Scientist: The binder covers a patch of helices and loops on a GntR C-terminal domain-containing protein from Alphaproteobacteria, where nonpolar side chains lie among charges and exposed backbone.

The target is: MNPRNFCFEYRIGIEGEAAAAAARYRTETDIARLKKAMSDLEKLHQASQFSFEVDFEFHLSVARATHNNFFLSCLETMLPEIRSGMVLAIAPSGLSAEMKGMAIRQQHLAVFNAIERHDDAGARHAMRMHLSRCSQSTRHWDGAGTALELDEQPY

The starting 77-residue minibinder is: SVAERLEKLADDLEAASTLAELELINWQLSNVVDDTQVEIRDAEARGDEEAKRRLKKVLRRAIALWYESYDRIMAMN

How do they meet?

Colleague: Every structure and outcome here is computed, not measured in an assay. The binder's second helix runs across target F50, I90, P92 and K100, while its third covers target V87 and L88.

Scientist: Binder N26, in the second helix, grazes target V87. What does N26E do?

Colleague: Predicted binding is weaker, so the start remains the working design. No reliable pose emerges, but a charge may be unwelcome beside this nonpolar surface.

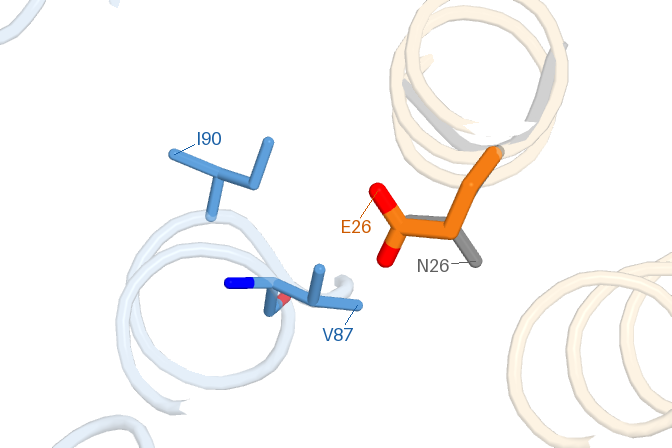
N26E is overlaid on the earlier pose near target V87 and I90, with the old side chain gray, the new orange and target residues blue. In every panel, a dashed line is a polar contact in that particular model; the text goes by what most predictions agree on, which may be fewer bonds.

Scientist: Binder W27 lies against target H45, S48, Q49, F50 and I90, and M74 against target S84 and V87. What about W27Y with M74F?

Colleague: Predicted affinity holds steady, and neither is kept. Tyrosine retains those partners except H45, while phenylalanine meets target R4 instead. Another aromatic ring may do much of tryptophan's job.

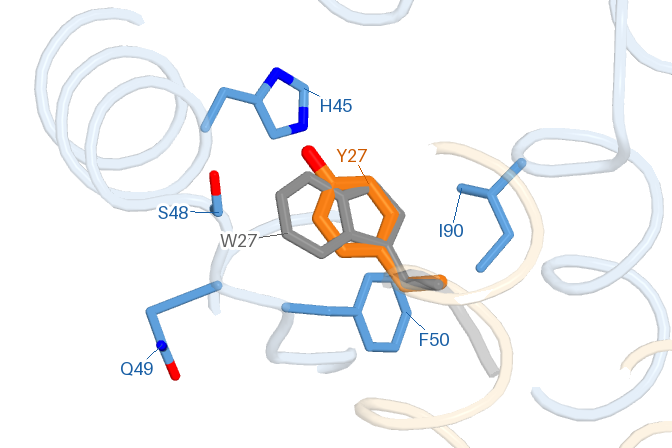
W27Y is shown with target H45, S48, Q49, F50 and I90.

Scientist: In the third helix, I63 brushes target W141 and L148, and Y67 rests on target G145. And I63K with Y67H?

Colleague: The modelled interface is about as good, so the working design stays. Lysine skims target L148 and histidine meets W141. These light contacts seem adaptable.

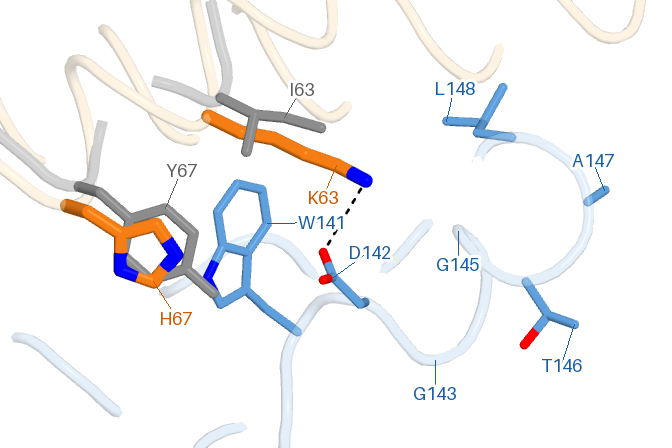
I63K and Y67H appear near target W141, G145 and L148.

Scientist: Binder N31 touches target A97 and hydrogen-bonds to K100. How does N31E fare?

Colleague: It is predicted to bind worse and is dropped. Glutamate could in principle pair with that lysine, but without a trustworthy pose the loss is unexplained.

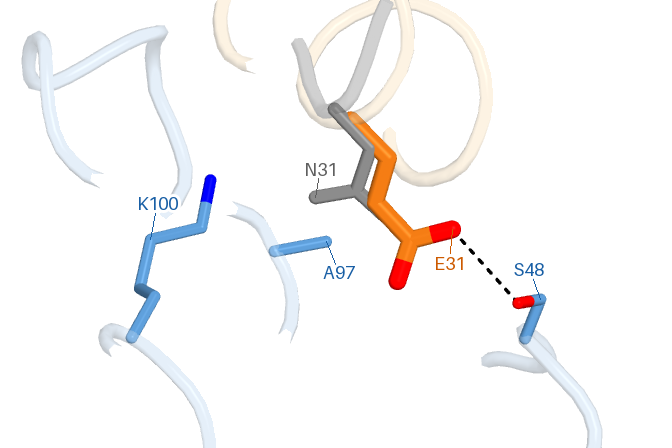
N31E is shown with target S48, A97 and K100.

Scientist: Along the second helix, L19 leans on target R83 and V33 on target P92. What follows from L19D with V33S?

Colleague: Predicted affinity falls, and both are discarded. The binder's placement is uncertain. Losing nonpolar contact may hurt, though neither mutation can be blamed alone.

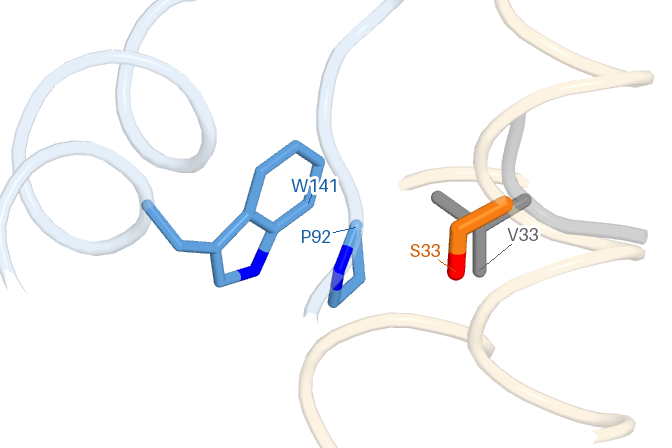
V33S appears beside target P92 and W141.

Scientist: Binder L24 sits against target Q49 and F50, and Y67 against target G145. What about L24N with Y67K?

Colleague: Predicted binding is much stronger, and this becomes the working design. Asparagine hydrogen-bonds to target F50's backbone, lysine touches target A144, and binder W27 gains contact with target K100 while losing H45 and S48. The backbone bond plausibly helps, but the mutations' effects are not separated.

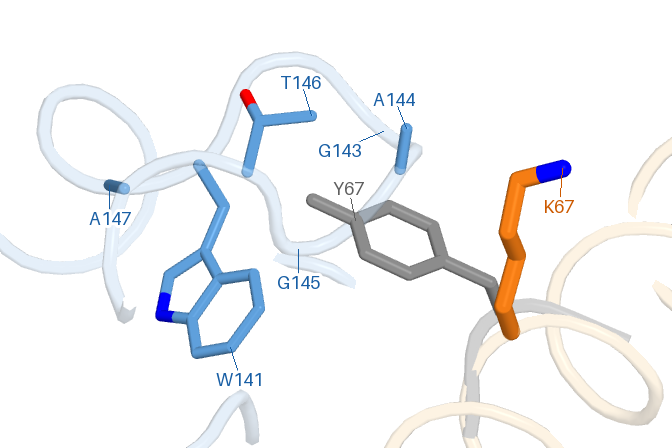
Y67K is shown near target W141, A144 and G145.

Scientist: L9, in the binder's first helix, has no lasting target contact. Does L9A matter?

Colleague: Predicted affinity rises, so it is carried forward. Alanine has no steady contact either, yet hydrogen bonds appear from binder N24 to target Q49, and from binder Q28 and S30 to the target backbone. Perhaps the helices settle differently, an indirect effect.

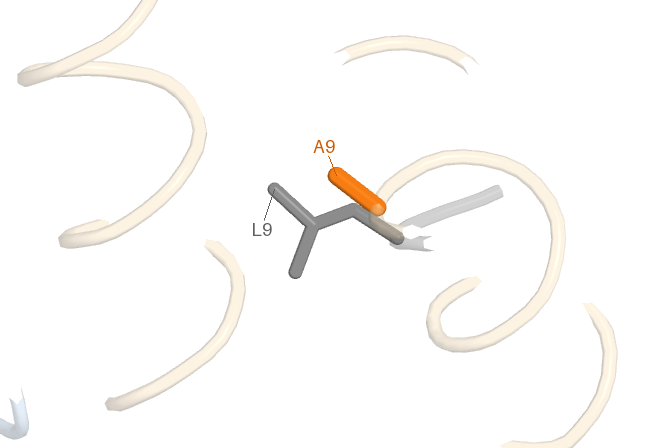
L9A is shown with no target residue close enough to draw.

Scientist: Binder V33 now nestles against target P92 and W141. And V33Q?

Colleague: The modelled interface deteriorates sharply, so valine stays. Glutamine keeps P92 but loses W141, and binder W27 and S30 lose bonds to the target backbone. A compact nonpolar side chain probably suits those rings, which also fits the design containing V33S.

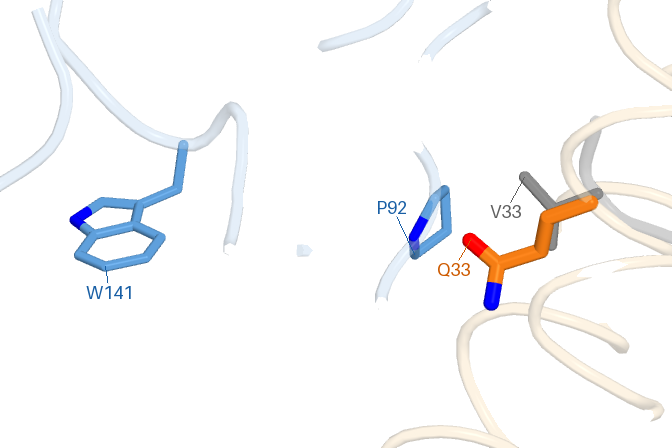
V33Q appears with target P92 and W141.

Scientist: Third-helix R60 touches target Y155. What does R60V do?

Colleague: Predicted binding is essentially unchanged, and arginine is retained. Valine has no steady partner, suggesting that this contact adds little.

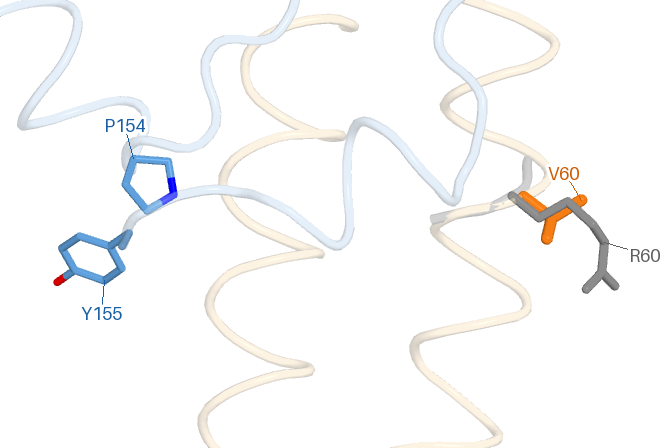
R60V is shown near target P154 and Y155.

Scientist: On the same helix, Y70 covers target V87 and L88. How about Y70R?

Colleague: It is predicted to bind about equally well and is not adopted. Arginine touches only L88, and binder M74 loses target S84 and V87. This edge appears forgiving.

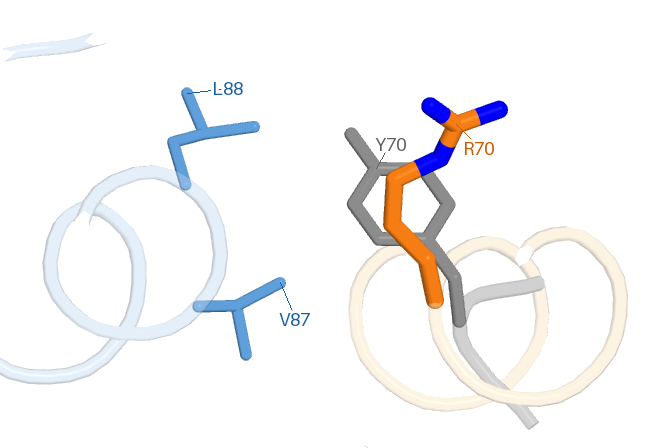
Y70R appears beside target V87 and L88.

Scientist: Binder N24 hydrogen-bonds to target Q49 and the backbone of F50. What happens with N24D?

Colleague: It is predicted to destabilize the complex greatly, so asparagine stays. Aspartate keeps the F50 bond but loses Q49, and binder W27 loses its bond to target S48 and its contact with K100. The site probably prefers a neutral amide, which can donate hydrogen bonds as well as accept them.

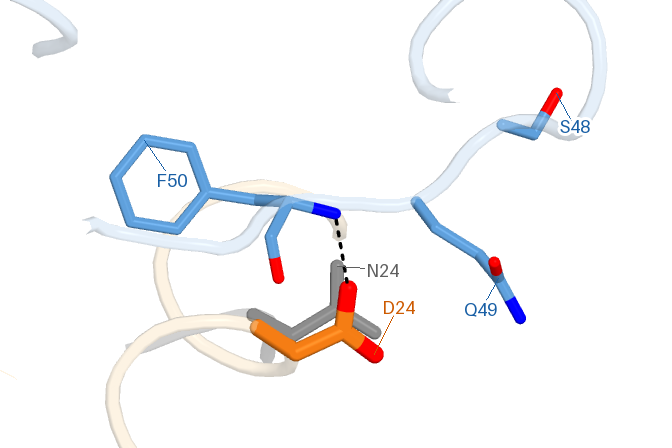
N24D is shown with target S48, Q49 and F50.

Scientist: Second-helix A20 only just reaches target R83. And A20R?

Colleague: Predicted affinity falls steeply, and alanine remains. Arginine forms a salt bridge with target E53 but sits near the positive R83, while binder W27 again loses contacts. Repulsion and added bulk may outweigh the bridge.

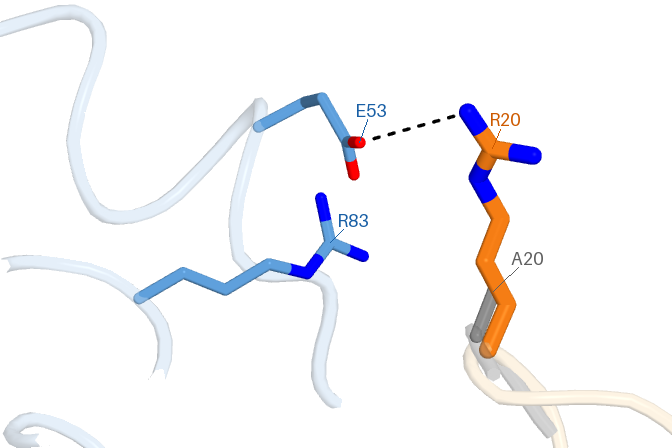
A20R appears with target E53 and R83.

Scientist: Binder K67 has no steady partner in the working design. What about K67R?

Colleague: Predicted affinity stays level, so lysine is kept. Arginine hydrogen-bonds to target T146, while binder V33 and N77 each lose a contact. The changes may cancel.

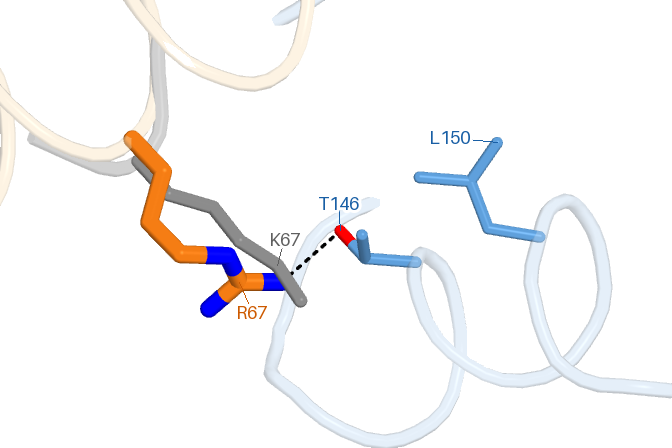
K67R is shown near target T146 and L150.

Scientist: Binder N26 now lightly touches target V87 and I90. How does N26H fare?

Colleague: The modelled interface improves, and histidine joins the working design. It lies against target I90 and hydrogen-bonds to its backbone. Binder W66 also bonds there, although binder S30 gives up its bonds to the target backbone. A ring that is polar yet usually neutral may suit this spot better than asparagine or charged glutamate.

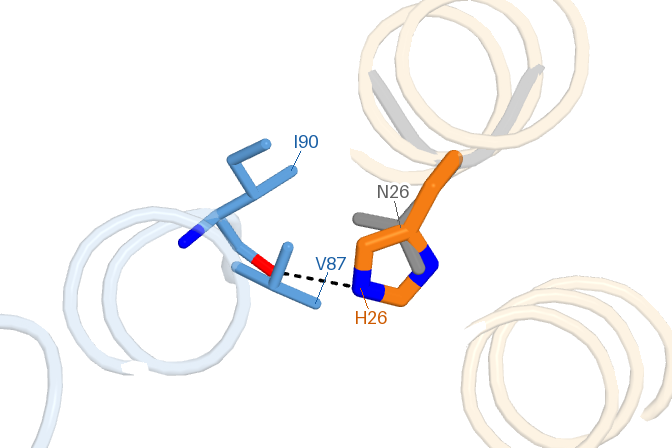
N26H appears beside target V87 and I90.

Scientist: Binder S30 contacts target I90 and A91 and hydrogen-bonds to K100. What does S30D do?

Colleague: Predicted binding is far weaker, so serine stays. Aspartate gains a salt bridge to target K100 and a bond to A91's backbone, but binder W27 loses target K100 and I104. Burying a charge and disturbing that packing may cost more than the new bonds repay.

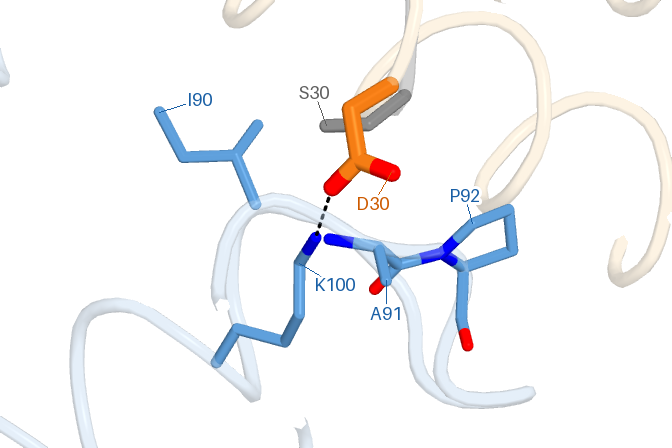
S30D is shown with target I90, A91, P92 and K100.

Scientist: Second-helix I40 has no persistent target contact, and third-helix R53 touches target Y155. And I40F with R53T?

Colleague: There is no clear change in predicted binding, and neither is kept. Neither new residue holds a contact, again suggesting that target Y155 matters little.

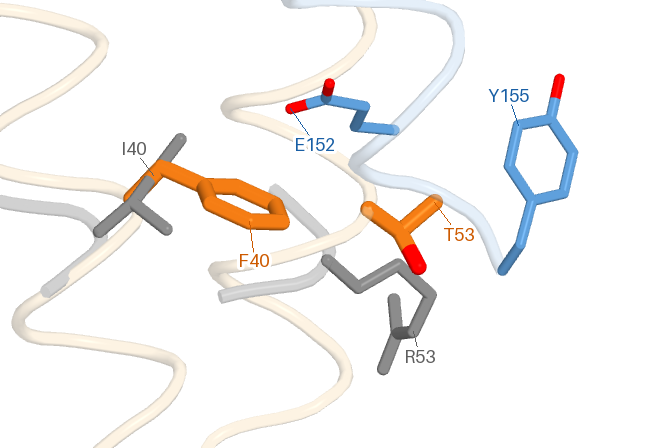
I40F and R53T are shown with target E152 and Y155.

Scientist: Which design comes out best overall?

Colleague: The one carrying L9A, L24N, N26H and Y67K. It is predicted to bind far better than the start, with a confidently modelled interface.

Its sequence is: SVAERLEKAADDLEAASTLAELENIHWQLSNVVDDTQVEIRDAEARGDEEAKRRLKKVLRRAIALWKESYDRIMAMN

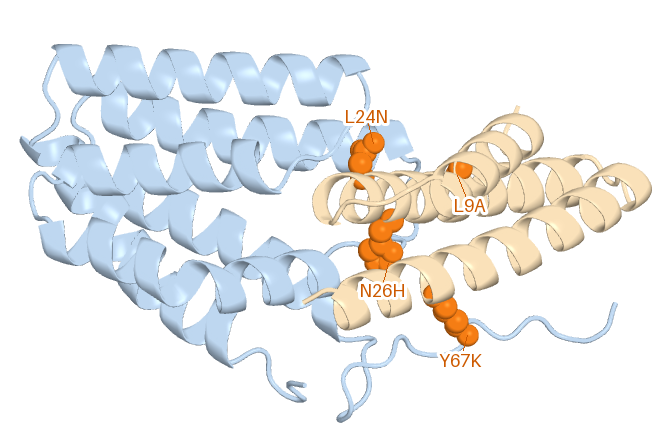
The final complex shows the target in pale blue, the binder in pale orange and the mutated side chains as orange spheres.

Scientist: So what does this target want from a binder?

Colleague: The predictions favor a second helix that combines close packing with hydrogen bonds to the target's loop backbones. On the binder, that means a neutral amide at 24, histidine at 26, an aromatic ring at 27, small uncharged residues at 20 and 30, asparagine at 31 and a compact nonpolar residue at 33. Alanine is favored over leucine at 9, away from the interface. Binder D34 pairs with target K100 in both the starting and final models, though no mutation tests it, and the third helix tolerates more variety.

The predictions disfavor acids at binder positions 24, 26, 30 and 31, arginine at 20 and polar replacements at 33. A new salt bridge appears to be a poor trade when it disturbs the contacts of binder W27.